User: The target is an acyl carrier protein from Myxococcia.

Target sequence: MGSQGPDIDRTAFTEPISTERGTAMIARDELLNTFRRIASEVAEKEIPLPTETTPISDLGIDSLGMLEIVGSMEREFQIQIPDDQLVGISTVAQLVDLVQKRTDKVA

Starting nanobody, numbered sequentially along the chain: DVQLQASGGGSVQAGGSLRLSCVASQNIFDFATLGWYRQVPGSQRERVALIFRQRSFYAGSVEGRFTISRDNAKNSIYLQMNNLKPEDSAVYYCRAIGRRAYWGQGTQVTVSS

The two are predicted to dock like this:
């Protein structure tokens, strides 16, 4: 019980993994996994967990398919993304950023 | 599960019109998107028309000729196809996407020159 303060913490100076940003309603990993599931349904093929910089068109998804993905994500997370914010979205990261922003705003 | 039944296909000469219908077994208000697709044998299915929210969107090859619509009271989706061309010949499918995606049975459209 009388352990001195120094300190196991100092010997573990390898930075602790902070897994919590603390404020987002939905973790980014959950958003990416949901995107993969929905995109696989839209593309009618299995899509691996996406690289965020991958253009959504490289997944075999055209502009109409993008709207299908958006609609499904909106239903899943109970959000609405304004039409003007969908212009210029081309990568997984851009779409996930928008969804995350909308879930944070609703919270 | 949701069942979708597409109908209204047939044979028509180029320049003619057809109207496709798709009836859902449950309320179509629950879906985020409603759409029509087509497939020529040996090719991937392609999107033809989509209702997203309250707006309609079309593939460039059919813009100005096709009109998608819905009737929530009848749980039905329609595709009005005008000025049909031989390249519009395909099996047409309706689709409803919410938390899950559902396909209707195909209905054949054949456009002769």
């Amino acid at each position: 019980m009388g352990s001195q303060g120094p300190d196991i913490d100092r010997t573990a100076f390898t930075e602790p993994i902070s897994t919590e940003r603390g404020t987002a309603m939905i973790a980014r990993d959950e958003l990416l996994n949901t995107f993969r599931r929905i995109a696989s349904e839209v593309a009618e093929k299995e899509i691996p967990l996406p690289t965020e910089t991958t253009p959504i068109s490289d997944l075999g998804i055209d502009s109409l398919g993008m709207l299908e993905i958006v609609g499904s994500m909106e239903r899943e997370f109970q959000i609405q993304i304004p039409d003007d914010q969908l212009v210029g979205i081309s990568t997984v990261a851009q779409l996930v950023d928008l969804v995350q922003k909308r879930t944070d705003k609703v919270a | 599960d949701v069942q979708l039944q597409a109908s209204g296909g047939g044979s028509v000469q180029a320049g003619g019109s057809l109207r496709l219908s798709c009836v859902a077994s449950q309320n179509i208000f629950d879906f985020a998107t409603l759409g029509w697709y087509r497939q020529v044998p040996g090719s991937q299915r392609e999107r033809v028309a989509l209702i997203f929210r309250q707006r309609s969107f079309y593939a460039g090859s059919v813009e100005g000729r096709f009109t998608i619509s819905r009737d929530n009271a009848k749980n039905s989706i329609y595709l009005q196809m005008n000025n049909l061309k031989p390249e519009d010949s395909a099996v047409y499918y309706c689709r409803a996407i919410g938390r899950r995606a559902y396909w209707g049975q195909g209905t054949q459209v054949t456009v002769s020159s």

Reply: All structures and binding outcomes here are computed predictions, and none has been measured.

User: What does A to S at position 101 of the binder do?

Reply: A101, in CDR3, only grazes the target's E41. The mutant is predicted to be beneficial and becomes the incumbent. S101 has no steady target contact, but the backbones of nearby I97 and G98 gain hydrogen bonds to the target's R75, while A32 loses its packing on G71 and R75. The benefit may be indirect, through how CDR3 settles.

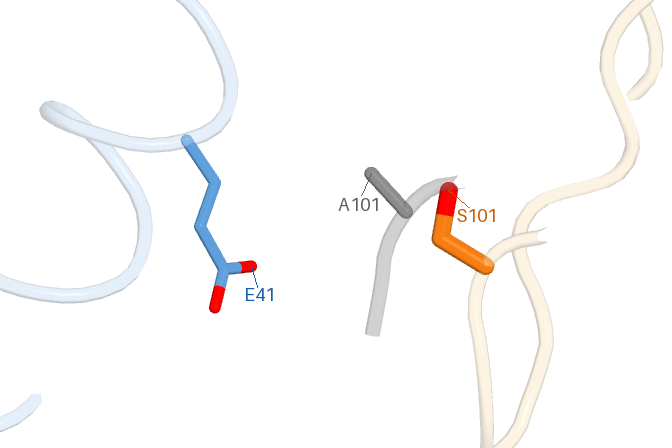
A to S at position 101 beside E41, with the old side chain gray, the new one orange and target residues blue. These views use one predicted model apiece and draw its polar contacts as dashes; the text goes by what most predictions agree on, which may be fewer bonds.

User: What about F to L at position 29, I to L at position 97 and G to S at position 98 together?

Reply: F29, in CDR1, has no steady target contact. In CDR3, I97 rests against the target's E68, and both I97 and G98 hydrogen-bond through their backbones to R75. This mutant comes out behind in the prediction, so the incumbent stays. L29 remains free of the target and L97 keeps the old contacts, but S98 only brushes S72 and R75. Its lost hydrogen bond may matter, though no single substitution can be blamed.

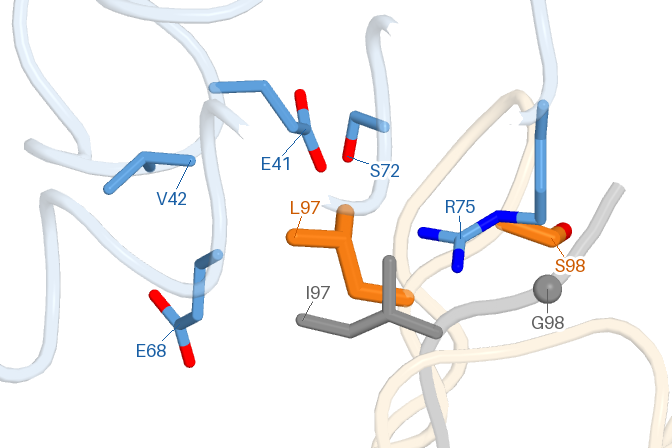
I to L at position 97 and G to S at position 98, with target E41, V42, E68, S72 and R75.

User: And R to I at position 99?

Reply: In the incumbent, this CDR3 arginine makes only glancing contact with the target's R75. The mutant is far less likely to bind, by the model. I99 just skims E76, and the backbone bonds from I97 and G98 to R75 disappear. A branched hydrophobic residue may suit this charged surface poorly and unsettle the loop.

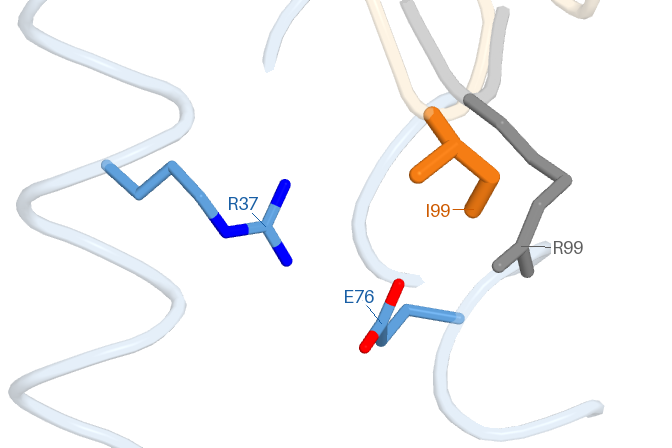
R to I at position 99 near target R37 and E76, with the old binder overlaid on the new pose.

User: How does F to W at position 57 fare?

Reply: F57, in CDR2, lies against the target's L67. The substitution is predicted to be strongly deleterious. No reliable binding arrangement emerges, so there are no new contacts to interpret. The larger indole ring may not fit where the phenyl ring does.

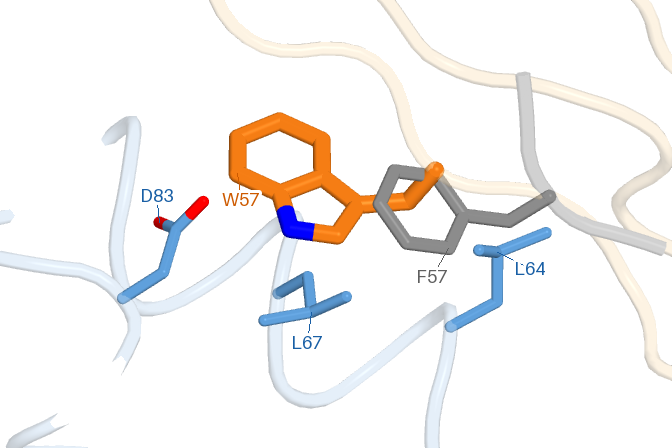
F to W at position 57, with target L64, L67 and D83.

User: What happens with I to N at position 97?

Reply: I97 has its side chain on the target's E68 and its backbone bonded to R75. The mutant is inferior by the score. N97 retains the hydrogen bond but loses the packing on E68, as does the binder's L50, and a salt bridge gained between R95 and E68 does not compensate. Polar asparagine probably covers the glutamate's carbon stem less well.

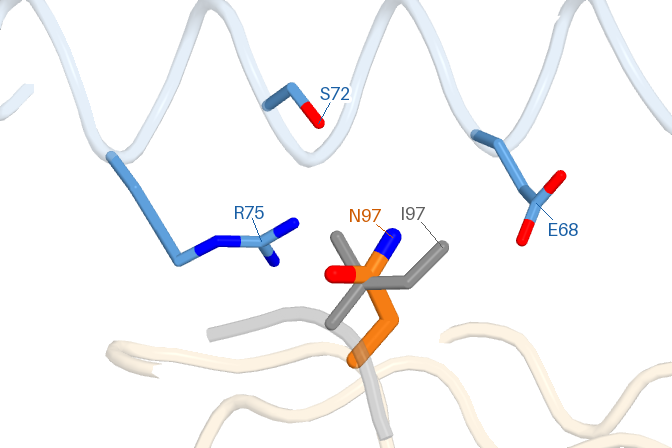
I to N at position 97, with target E68, S72 and R75.

User: What about R to L at position 53?

Reply: R53, in CDR2, forms salt bridges with the target's E74 and D83 and a hydrogen bond to the backbone of I81. The substitution is expected to reduce affinity sharply, and the model cannot place the binder with confidence. Leucine has neither a charge nor a side-chain hydrogen-bond donor, which likely leaves this acidic site unsatisfied.

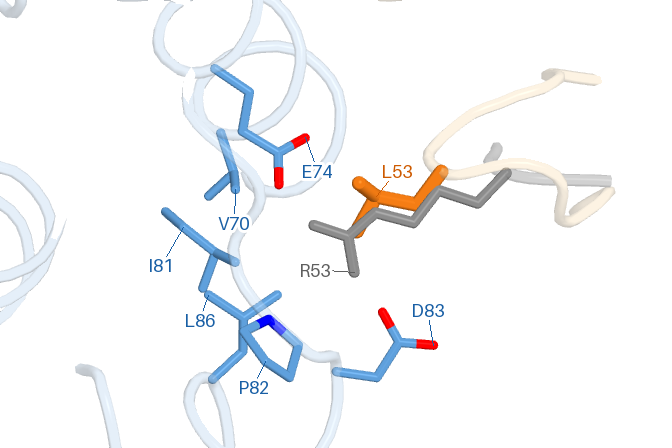
R to L at position 53, with target E74, I81, D83 and neighbors.

User: And R to K at position 53?

Reply: The same links to the target's E74, D83 and I81 are in play. This mutant falls far behind in the prediction. K53 keeps only the E74 salt bridge, and the backbones of F31 and I97 lose their bonds to R75. Charge alone seems insufficient: arginine's broad guanidinium group can engage several partners in a way that lysine's amine apparently cannot here.

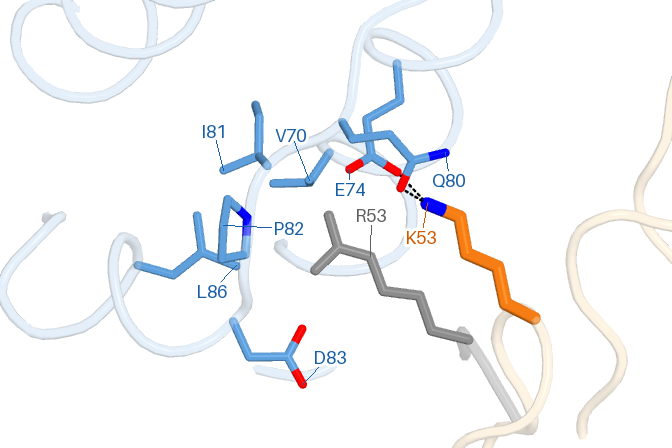
R to K at position 53, with target E74, I81, D83 and neighbors.

User: What does F to I at position 57 do?

Reply: The phenyl ring being replaced sits on the target's L67. By the model, the mutant is less likely to bind. I57 touches more of the target, reaching S63, L64 and L67, but the framework's R47 loses its salt bridge to D62, and both R47 and Y37 lose packing on E68. Together with the tryptophan result, this suggests that phenylalanine's size and shape help seat the neighboring interface.

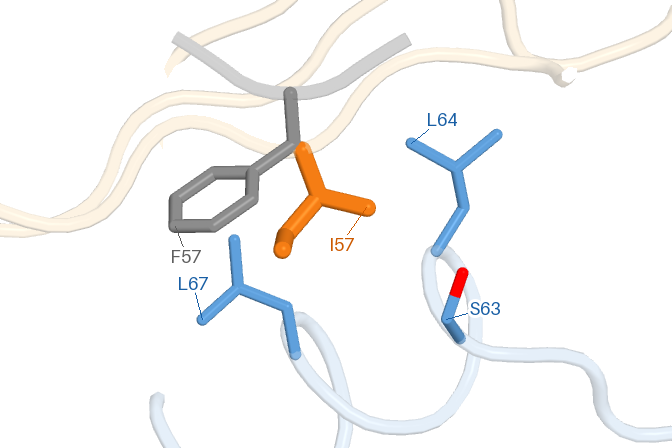
F to I at position 57, with target S63, L64 and L67.

User: How about Y to L at position 58?

Reply: Y58, in CDR2, has only marginal contact with the target's L64. The substitution is predicted to be deleterious. L58 is just as marginal, and the only other difference is a salt bridge gained from R95 to E68, so the contacts do not explain the decline.

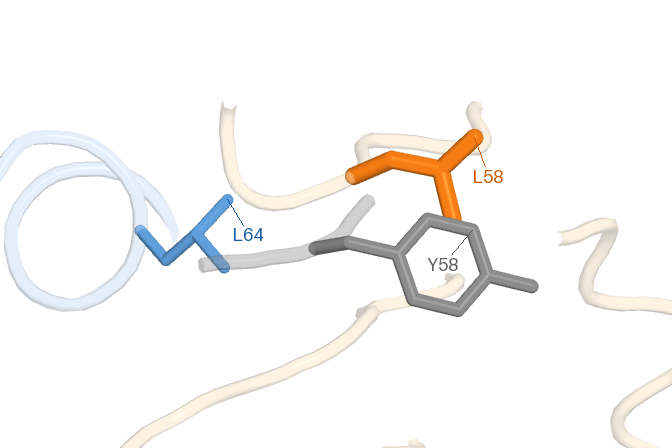
Y to L at position 58, with target L64.

User: And F to L at position 52?

Reply: F52, in CDR2, nestles against the target's L67 and V70. The prediction puts this mutant behind the incumbent. L52 only grazes L67, G71 and E74, while F31 and I97 lose their backbone bonds to R75. Leucine is probably too small to fill this hydrophobic patch.

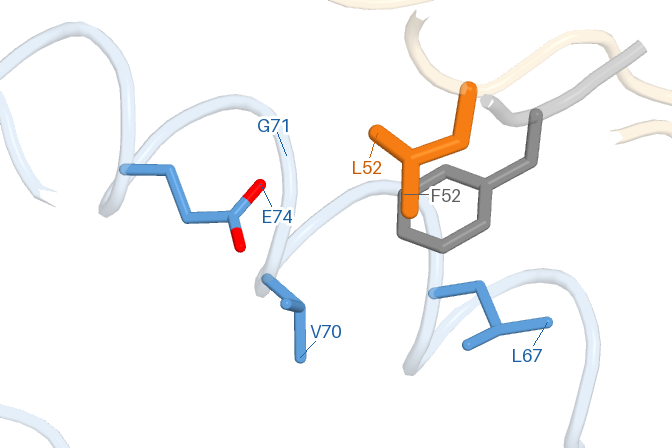
F to L at position 52, with target L67, V70, G71 and E74.

User: What about Y to S at position 58?

Reply: The tyrosine, again, only brushes the target's L64. By the score, the mutant is far inferior. S58 also brushes L64, but the binder shifts on the target, losing the salt bridges from R45 to E44 and from R47 to D62 while gaining one from R55 to E74. Since leucine costs less than serine, bulk here may support the nanobody's own binding surface.

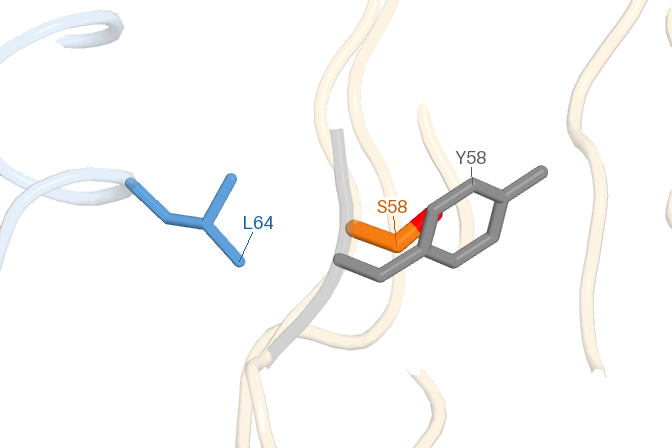
Y to S at position 58, with target L64.

User: What does I to L at position 97 do on its own?

Reply: I97 contributes packing on the target's E68 and a backbone bond to R75. The substitution is expected to reduce affinity. L97 still leans on E68, but neither its backbone nor that of G98 bonds to R75, although A32 and T33 gain packing. Both leucine and asparagine lack isoleucine's branch close to the backbone, which may help shape CDR3.

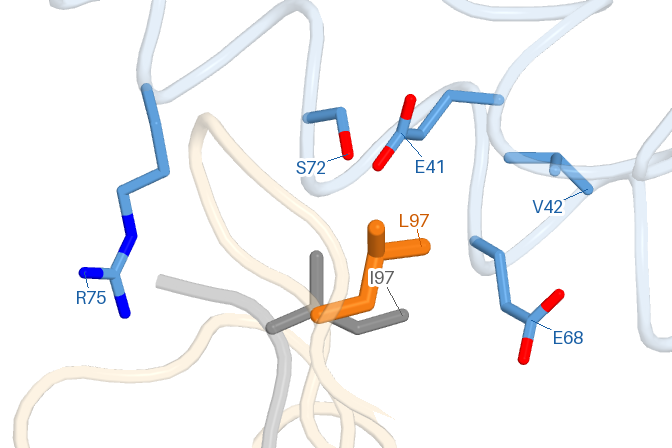
I to L at position 97, with target E41, V42, E68, S72 and R75.

User: And L to M at position 50?

Reply: L50, in CDR2, sits against the target's L64 and E68. The mutant is less likely to bind, by the model. M50 keeps those contacts and adds L67, yet R47 loses its salt bridge to D62 and Y37 its packing on E68. The longer, more flexible side chain may disturb these framework neighbors.

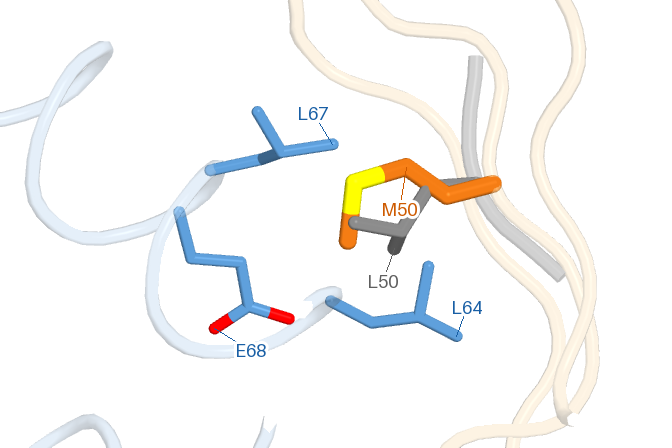
L to M at position 50, with target L64, L67 and E68.

User: How does F to P at position 52 fare?

Reply: F52 covers the target's L67 and V70. The substitution is predicted to be highly deleterious, and no dependable model of the complex results. Proline removes the aromatic ring and restricts the backbone, so it may distort CDR2 as well as uncover the patch.

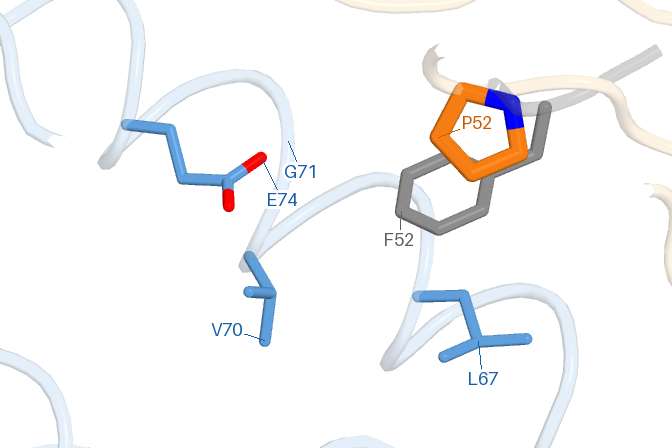
F to P at position 52, with target L67, V70, G71 and E74.

User: What about F to E at position 29?

Reply: F29, in CDR1, makes no lasting contact with the target. This mutant comes out ahead in the prediction and becomes the incumbent, keeping S101. E29 only grazes the target's R75, but D30 gains a backbone bond to it and A32 packs on G71 and R75 again. R47 gives up its contacts with V42 and G65. A negative charge may help draw CDR1 toward R75, though E29 forms no salt bridge.

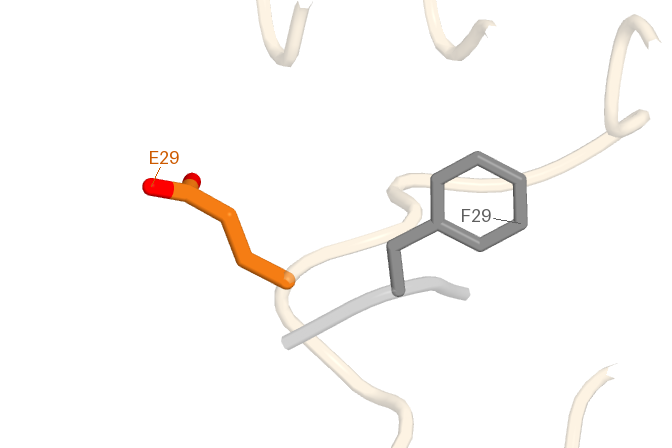
F to E at position 29, with the old binder overlaid on the new pose and no target residue near enough to draw.

User: What happens with A to G at position 32, G to S at position 98 and S to A at position 101?

Reply: In this incumbent, A32 of CDR1 rests on the target's G71 and R75. In CDR3, the G98 backbone bonds to S72, and S101 lies against E41 with a backbone bond to it. The combination is expected to enhance affinity and takes over as the incumbent. G32 makes only light contact, while S98 and A101 keep the backbone bonds. R95 gains a salt bridge to E68, and R99 a backbone bond to R37. CDR3 may be better seated, but the credit cannot be divided among the substitutions.

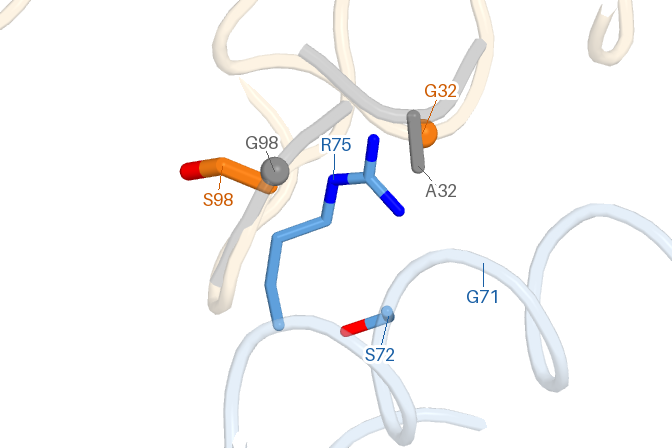
A to G at position 32 and G to S at position 98, with target G71, S72 and R75.

User: And F to R at position 31, R to D at position 100 and A to F at position 101?

Reply: The backbone of F31, in CDR1, bonds to the target's R75. In CDR3, R100 forms a salt bridge with E41, and A101 bonds to E41 through its backbone. The mutant is far inferior by the score, and the incumbent stands. R31 only skims R75, D100 has no steady contact, and F101 lies on E41 without the hydrogen bond. D30 also loses its bond to R75. Like charges now sit near both R75 and E41, a plausible cause, though none of these substitutions is tested alone.

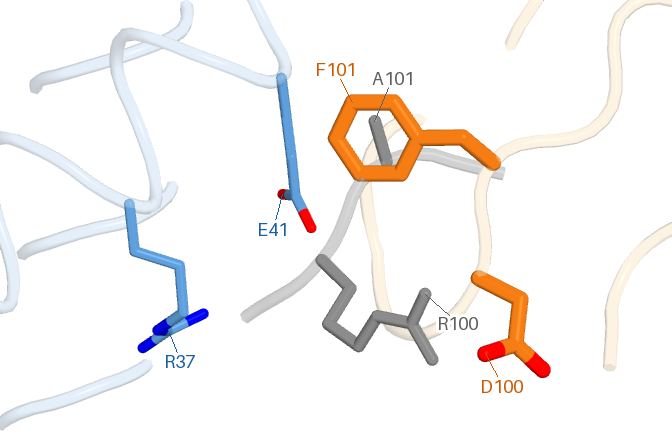
R to D at position 100 and A to F at position 101, with target R37 and E41.

User: Which design is best overall, and what does this target want from a binder?

Reply: The best carries F to E at position 29, A to G at position 32 and G to S at position 98, with position 101 back to alanine. It is far more likely to bind than the starting design, by the model, and its predicted interface is confident.

Final sequence: DVQLQASGGGSVQAGGSLRLSCVASQNIEDFGTLGWYRQVPGSQRERVALIFRQRSFYAGSVEGRFTISRDNAKNSIYLQMNNLKPEDSAVYYCRAISRRAYWGQGTQVTVSS

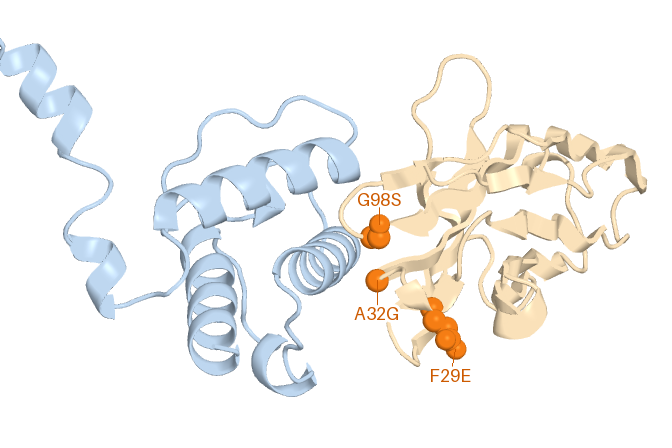
The final complex, with the target pale blue, the binder pale orange and side chains that differ from the start as orange spheres.

The predictions favor arginines facing the target's acidic residues. The clearest case is R53, which links E74, D83 and the I81 backbone and which even lysine cannot replace. R45 pairs with E44, R47 with D62 and E68, R55 with D83, R95 with E68 and R100 with E41, though these are not tested singly.

On the hydrophobic patch around the target's L64, L67, V70 and L86, the predictions favor the binder's F52 and F57, with L50 and I97 against nearby E68. Around R75 and S72, they favor backbone hydrogen bonds from CDR1 and CDR3, with glutamate preferred over phenylalanine at position 29.

They argue against resizing those hydrophobic side chains, removing R53 and, more tentatively, placing like charges beside the target's R75 or E41. They also favor keeping Y58 and R99, whose replacement is costly even when their direct contacts look slight.